Substitutions in an antibody Fv against homoserine dehydrogenase

The target is homoserine dehydrogenase from a Gammaproteobacteria bacterium.

Target sequence: MSDIPIMSIEDVETACYLRMNALDQPGVLAEVSEVFAQHNISLEAVLQKEPAEGADKVHLVLLTKKVTESNINAAIAEVESFDEIEGSVARIRLEHLD

Starting Fv: VH: EVQLQQSGAELVRPGALVKLSCKASGFSDGLKMAHWVKQRPEQGLELIGWIAEKSGLVIYDPKFQDKASITADTSSNTAYLQLSSLTSEDTAVYYCARRRFYSLKYWGQGTTLTVSS VL: DIKMTQSPSSMSASLGESVTITCKASRDVSKFLSWYQQKPWKSPKTLIYYADRLADGVPSRFSGSGSGQDYSLTISSLESDDTATYYCLQKKGTLATFGSGTKLELK

Predicted complex (target, then binder):
Amino acid sequence: MSDIPIMSIEDVETACYLRMNALDQPGVLAEVSEVFAQHNISLEAVLQKEPAEGADKVHLVLLTKKVTESNINAAIAEVESFDEIEGSVARIRLEHLD
Amino acid sequence: EVQLQQSGAELVRPGALVKLSCKASGFSDGLKMAHWVKQRPEQGLELIGWIAEKSGLVIYDPKFQDKASITADTSSNTAYLQLSSLTSEDTAVYYCARRRFYSLKYWGQGTTLTVSS
Amino acid sequence: DIKMTQSPSSMSASLGESVTITCKASRDVSKFLSWYQQKPWKSPKTLIYYADRLADGVPSRFSGSGSGQDYSLTISSLESDDTATYYCLQKKGTLATFGSGTKLELK
């Protein structure tokens, strides 16, 4: 027990799949991506999915590299505060299986 | 149009507890996030912490973890800063602010707190 | 955590002159640095964000520069209305740190 440090949940590092709804406006993806840079979170992939016909919102998908829970929680909270982001950011934690 | 309106000045005794408020108006999405900043007389600005209303996440600067409590009320679009065990070191102007992209773009007018016996 | 060293702490200058205020971060803040003007009894006002981008409604005689750890605010063609205290703010990561401020007086 004492020879292995107990890690708090906030120190756990995982890669994450993030999905959000954003207004289809110039610069929104860039501003969202900069929040992750601001929090030292590397992005593996960024995808903007084409909206349904007539929709004024787009789905943004971000795949992060490994990041601590505390850092990604803070980044998600800041992104959710944007006027251009509708609702919550959905998060799926990814386990690396290779 | 867009405005952060803070509660009025407070004069309190040492050891007391005070709760300051910051109401957002004119924002289309209400209060989503609030930062609290302290400025003592003739001194600079210090971040106390911030709250994200939707997740309930609150982040404190370590210097304020045992002094401050930040909360929010979604129905009134109001953020709160509670300060406990007040001393003369807590005499300051307290600002609320809201982030827009890379900066604290929106600021309340400040609330003066005086701790005096 | 990231410490900010702002200099000078105070300065006097004449109308029409140009002045430069500097902030040095204890580590790289990757241009996540903003500059604020605060007049007596007023809340801070954003001048510059992302190191070198001018905020809306701010005169172009204000300019910012820098990268990494070293950042500067330059105020050219000083006007009497520029008498104020100026602060930098780094917001790299979850928290933010203000510089100690630079009090500017016009003579």

Every structure and every effect on binding described here is predicted by computation, not measured.

Round 1. A to G at position L:96, in CDR-L3, is predicted to be tolerated. (H: and L: mark the heavy and light chains, target residues have no prefix, and numbering is sequential along each chain.) Neither alanine nor glycine holds a steady contact with the target, so the methyl group appears dispensable, although contacts shift elsewhere. The starting design remains the current lead.

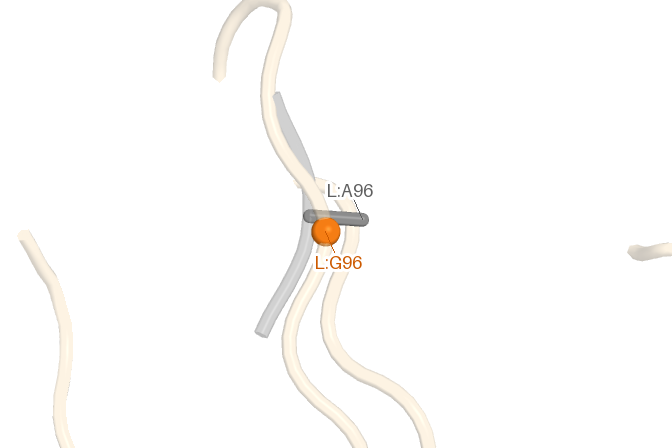
A to G at L:96, with the old side chain gray and the new orange; target residues, blue in close-ups, are here too distant to be drawn. Here and below, any dashes link polar atoms that lie close in one sampled model; the discussion ignores those that don't recur across predictions.

Round 2. F to R at position H:101, in CDR-H3, leaves predicted binding about the same. The phenyl ring lies against E31 and F82, whereas arginine leaves F82 and adds a salt bridge to its contact with E31. Neighbouring H:Y102 loses its hydrogen bond and packing with E31, which may cancel the value of the new charge pair. The substitution is not kept.

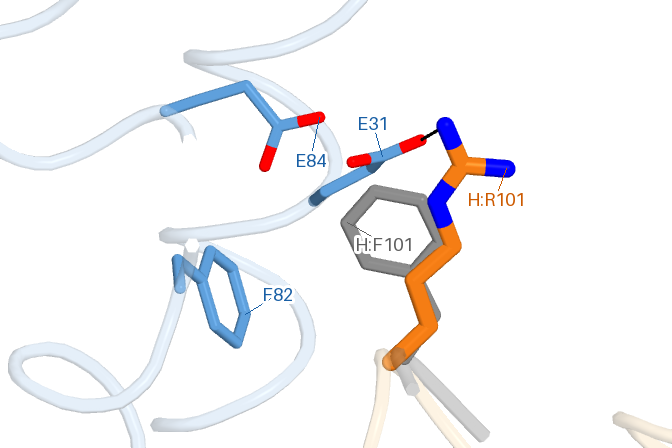
F to R at H:101, with target residues E31, F82 and E84.

Round 3. R to E at position H:98, in CDR-H3, and F to M at position L:32, in CDR-L1, give a large predicted loss. In the current lead, H:R98 pairs with D83 and hydrogen-bonds to the S81 backbone, while L:F32 rests on A37 and Q38. The variant cannot be placed reliably, so its contacts are unknown. Repulsion between the new glutamate and D83 is plausible, but the two effects are not separated. Both substitutions are dropped.

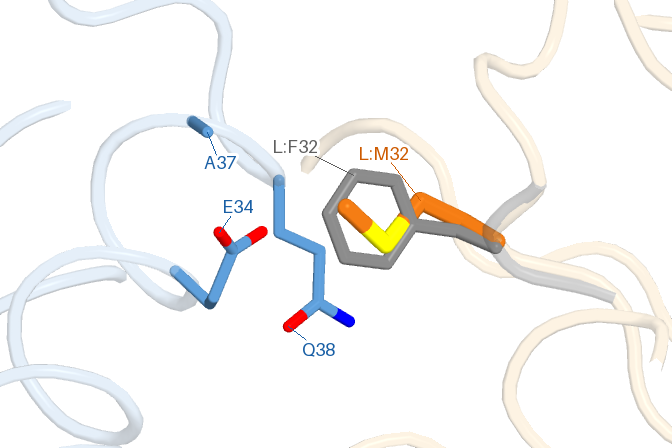
F to M at L:32, with the variant laid onto the earlier pose beside target residues E34, A37 and Q38.

Round 4. F to Y at position H:101 is predicted to be neutral. Tyrosine stays against E31 but gives up F82, and its hydroxyl finds no steady hydrogen-bond partner on the target. Contact with F82 again seems optional, and the current lead stands.

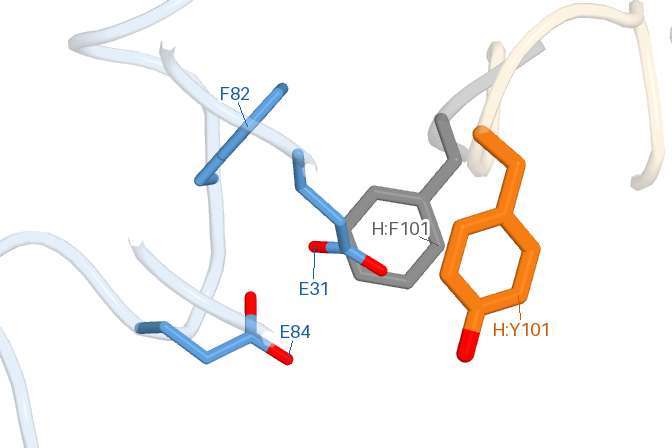
F to Y at H:101, with target residues E31, F82 and E84.

Round 5. L to Y at position H:57, Y to L at position H:102 and T to S at position L:94 are together predicted to strengthen binding. In CDR-H2, leucine meets only N73, whereas the broader tyrosine covers N73, A74 and A77 along a helix. In CDR-H3, H:L102 keeps E34 but gives up the former packing and hydrogen bond with E31. L:S94 only grazes H39 and A74, where threonine sat against A74. Elsewhere, H:W50 reaches E78 and L:R53 forms a salt bridge with E34. Wider helix coverage or the new charge pair could explain the result, though no substitution is isolated. All three enter the current lead.

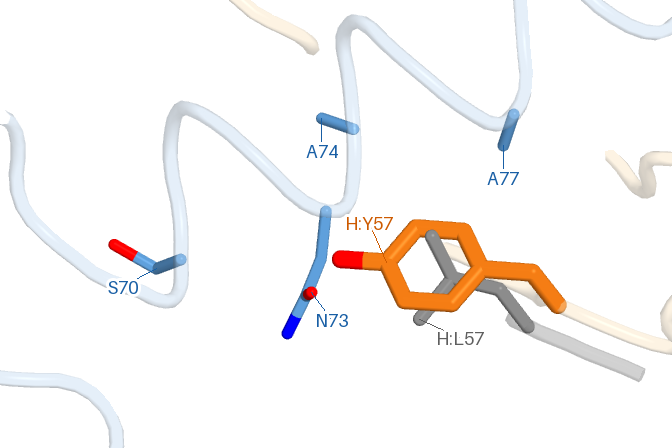
L to Y at H:57, with target residues S70, N73, A74 and A77.

Round 6. With F to Y at position H:101, R to W at position L:53 and S to I at position L:94, the Fv is expected to be a weaker binder. The pose shifts: H:Y101 moves from E31 to Q25 and bonds to E84 through its backbone, while L:I94 makes only glancing contacts. In CDR-L2, tryptophan touches P26 in place of arginine's salt bridge with E34. H:W50 and H:A52 leave A77, and H:M33 leaves E78. New hydrogen bonds from H:K32 and H:K54 apparently fail to compensate, and the variant is set aside.

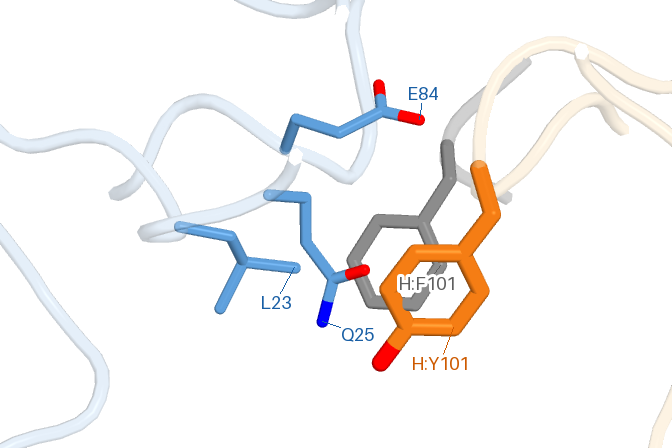
F to Y at H:101, with the old binder laid onto the new pose near target residues L23, Q25 and E84.

Round 7. D to S at position H:29, in CDR-H1, yields a predicted gain. Aspartate places a negative charge close to D83, whereas the neutral serine hydrogen-bonds to it. No other contact changes, so the benefit probably comes from turning a repulsion into an attraction. Serine joins the current lead.

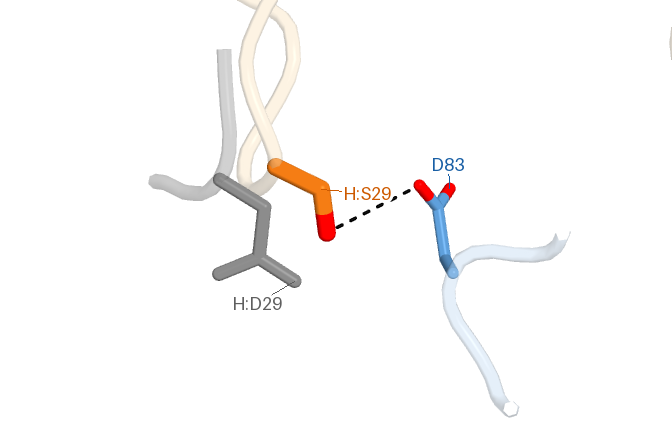
D to S at H:29, with target residue D83.

Round 8. S to T at position H:28, F to L at position H:101 and V to I at position L:29 are predicted to be tolerated as a group. Threonine loses serine's faint touch on D83, and neither residue at L:29, in CDR-L1, engages the target. Leucine lies against E31 as phenylalanine does, suggesting that this contact needs no aromatic ring. None is carried forward.

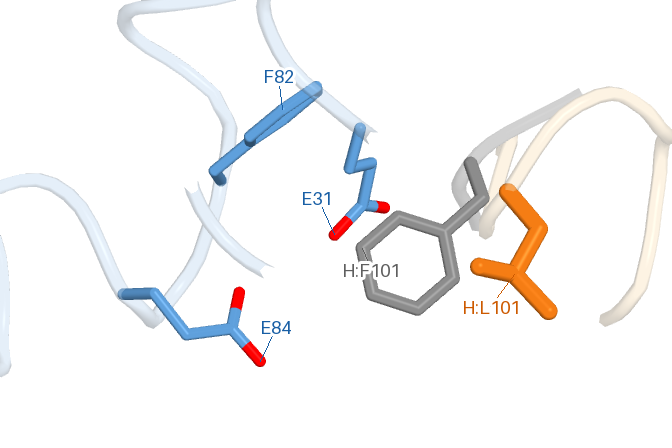
F to L at H:101, with target residues E31, F82 and E84.

Round 9. W to V at position H:50, in CDR-H2, is predicted to weaken binding greatly. The indole spans A74, A77 and E78, while valine makes no lasting contact. H:A52 also loses A77, H:K54 loses G87 and H:Y57 loses N73, although some contacts form elsewhere. Small alanine side chains let a broad ring lie close to a helix, and valine is probably too short to fill that space. Tryptophan stays.

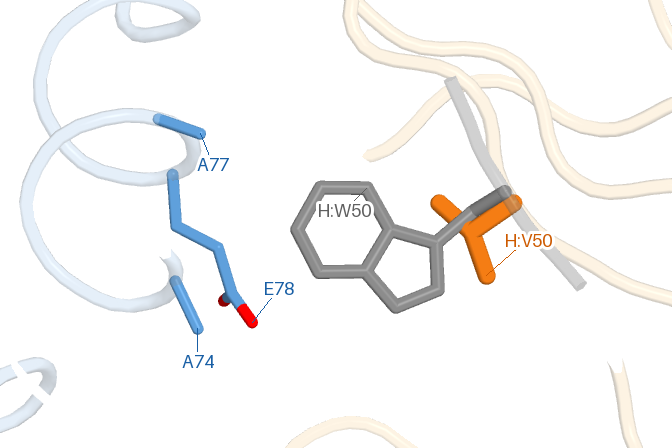
W to V at H:50, with target residues A74, A77 and E78.

Round 10. K to G at position H:32, F to W at position H:101 and R to A at position L:53 are predicted to be severely damaging. The CDR-H1 lysine rests on S81 and hydrogen-bonds to the backbone of E80 and F82, at a helix end where exposed carbonyls suit a cation. Glycine merely brushes S81. Alanine forfeits the salt bridge with E34, and H:R98 loses its own with D83. H:W101 bonds to E31 and spreads onto F82 and E84, but the lost polar contacts seem to matter more. The current lead is unchanged.

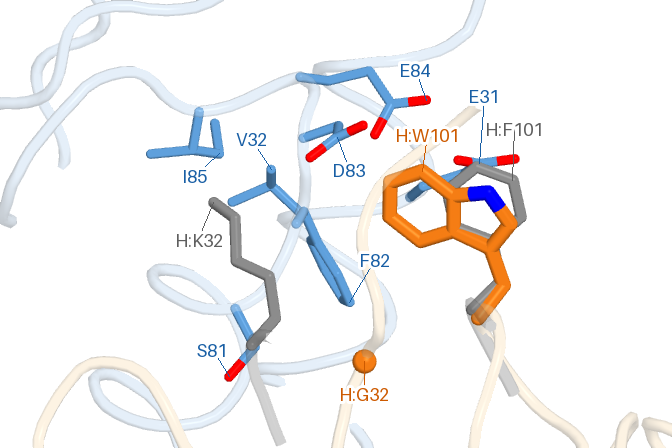
F to W at H:101 and K to G at H:32, with target residues including E31, S81, F82, D83 and E84.

Round 11. K to Y at position H:32, A to G at position H:52 and R to I at position H:99 bring a predicted loss. Tyrosine retains S81 but not lysine's bonds to the target backbone, and glycine scarcely reaches A77, which alanine covers. In CDR-H3, isoleucine still touches E78 but lacks arginine's salt bridge to it and hydrogen bond to Q38. The bond from H:S29 to D83 also disappears. Packing alone seems a poor replacement for these polar interactions, though the cost cannot be assigned to one position. All three are discarded.

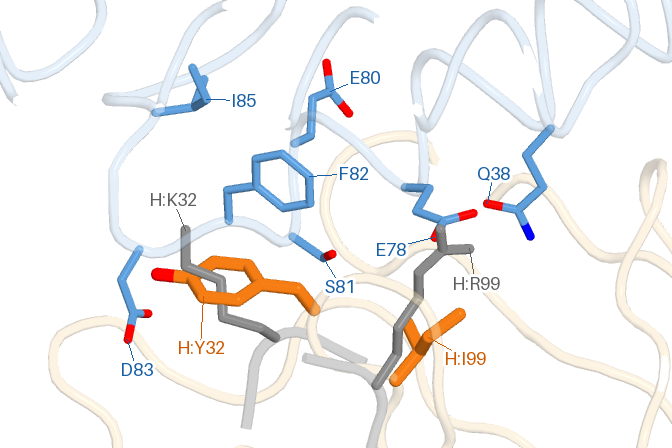
K to Y at H:32 and R to I at H:99, with target residues including Q38, E78, E80, S81 and F82.

Round 12. W to F at position H:50 with F to G at position H:101 is expected to make a much weaker binder. The smaller ring at H:50 leaves A74 and A77 and only skims E78, while glycine barely reaches E31 and F82. H:A52, H:K54 and H:Y57 lose the same contacts as in round 9. That resemblance points to the missing indole, although glycine may contribute. Neither substitution is retained.

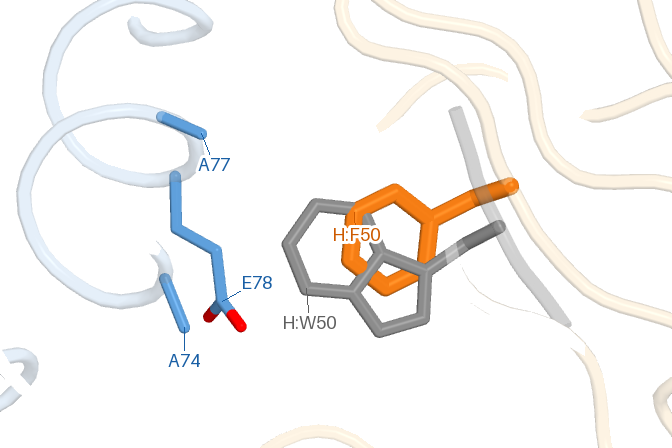
W to F at H:50, with target residues A74, A77 and E78.

Round 13. F to W at position H:101, now alone, makes little predicted difference. The indole adds F82 and E84 to the contact with E31, while H:K32 loses its bond to the F82 backbone. This suggests that the predicted loss in round 10 owes more to the changes at H:32, L:53 or both. The current lead keeps phenylalanine.

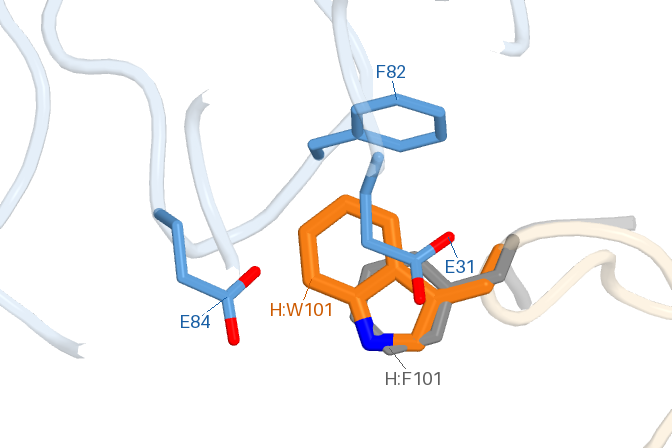
F to W at H:101, with target residues E31, F82 and E84.

Round 14. R to L at position H:100 and G to E at position L:93 produce a large predicted loss. The CDR-H3 arginine forms salt bridges with D83 and E84, whereas leucine has no steady partner. In CDR-L3, glutamate preserves glycine's main-chain bond with Q38 and adds hydrogen bonding to Q38 and N40. Removing a cation from the acidic loop is a likely cause, though adding an anion near an acidic surface may also cost something. The pair is dropped.

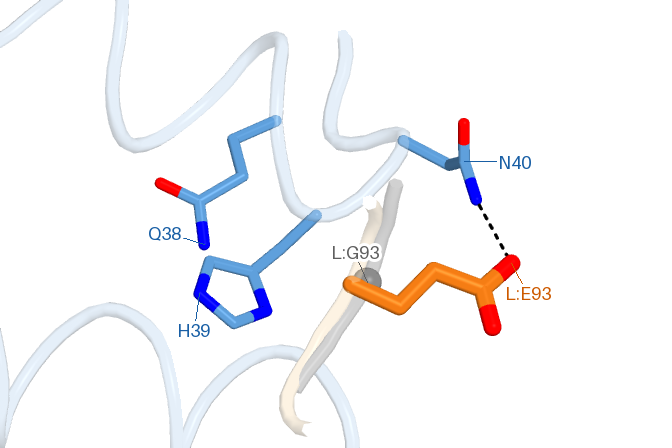
G to E at L:93, with target residues Q38, H39 and N40.

Round 15. Y to L at position H:57 and K to Y at position L:91 are predicted to be advantageous. The restored leucine holds N73 and A74 but releases A77. In CDR-L3, tyrosine keeps lysine's packing and main-chain hydrogen bond with Q38 while giving up the salt bridge with E78. Elsewhere, H:K54 meets E80, H:F101 meets E84 and L:G93 bonds further to Q38. The substituted residues' own contacts do not explain the result, which may reflect a better fit around them. Both pass into the current lead.

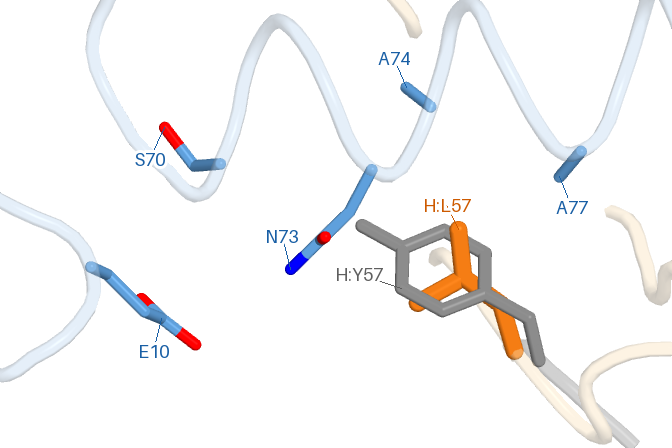
Y to L at H:57, with target residues including N73, A74 and A77.

Round 16. R to Y at position H:100 and L to F at position H:102 are predicted to weaken binding sharply. Tyrosine offers no steady contact in place of the salt bridge with E84. Phenylalanine extends the contact with E34 to V35, while H:K54 leaves E80. As in round 14, added contacts seem unable to make up for the arginine, and the current lead stands.

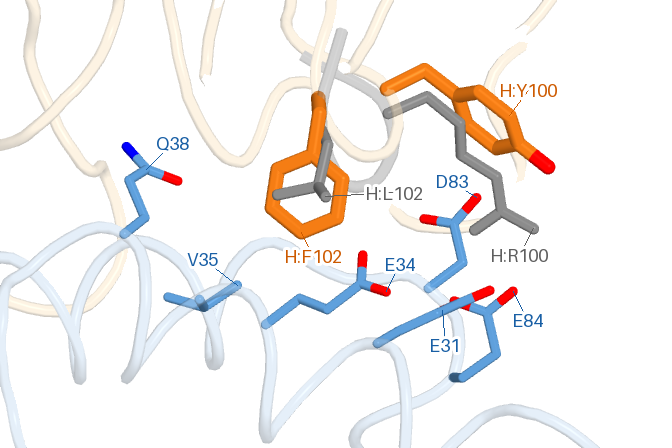
L to F at H:102 and R to Y at H:100, with target residues including E34, V35, D83 and E84.

Round 17. L to T at position H:57, R to G at position H:100 and Y to R at position L:91 are predicted to be highly damaging. Threonine loses N73 and A74, and glycine loses the pairing with E84. L:R91 bridges to E78 and keeps the main-chain bond to Q38, but no longer lies against that residue. H:R99 also loses its bond to Q38, and H:L102 leaves E34. Every variant lacking H:R100 fares far worse, which implicates it, although it is never changed alone. None of the three is kept.

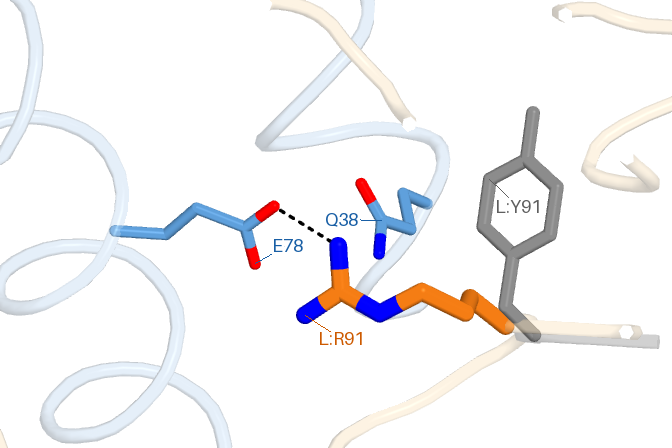
Y to R at L:91, with target residues Q38 and E78.

The best design is that of round 15, which is expected to be a far stronger binder than the start. It carries D to S at H:29, Y to L at H:102, K to Y at L:91 and T to S at L:94, with H:57 back at leucine.

Final Fv: VH: EVQLQQSGAELVRPGALVKLSCKASGFSSGLKMAHWVKQRPEQGLELIGWIAEKSGLVIYDPKFQDKASITADTSSNTAYLQLSSLTSEDTAVYYCARRRFLSLKYWGQGTTLTVSS VL: DIKMTQSPSSMSASLGESVTITCKASRDVSKFLSWYQQKPWKSPKTLIYYADRLADGVPSRFSGSGSGQDYSLTISSLESDDTATYYCLQYKGSLATFGSGTKLELK

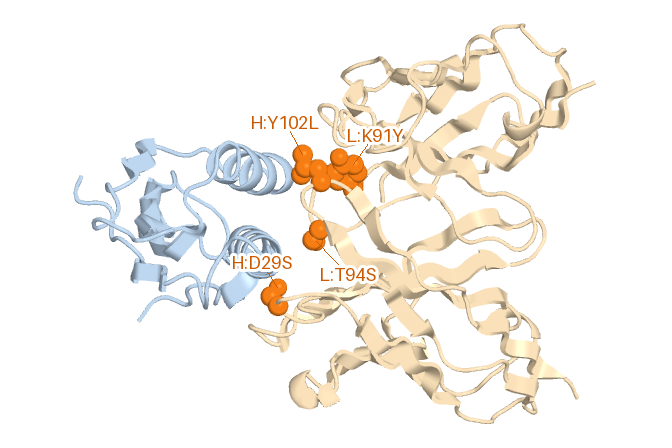
The final complex, with the target pale blue, the binder pale orange and the side chains that differ from the start as orange spheres.

The predictions favor a binder that meets this acidic surface with cations and hydrogen-bond donors. H:R98 pairs with D83, H:R99 with E78, H:R100 with E84 and L:R53 with E34, while H:K32 bonds to the backbone at F82. Support for these comes from combined substitutions, and not every charge pair is needed, as L:Y91 shows. Single substitutions give clearer evidence for a small neutral donor at H:29, facing D83, and for tryptophan at H:50, over A74 and A77. Around Q38, the favored design places aromatic rings at L:32 and L:91 and makes main-chain hydrogen bonds from L:91 and L:93.

H:101 is permissive, accepting F, Y, W, L or R with little predicted change, so extra contact there appears to buy little. The predictions argue against acidic side chains near D83, a smaller residue at H:50, and exchanging the CDR-H3 arginines or H:K32 for hydrophobic bulk or glycine.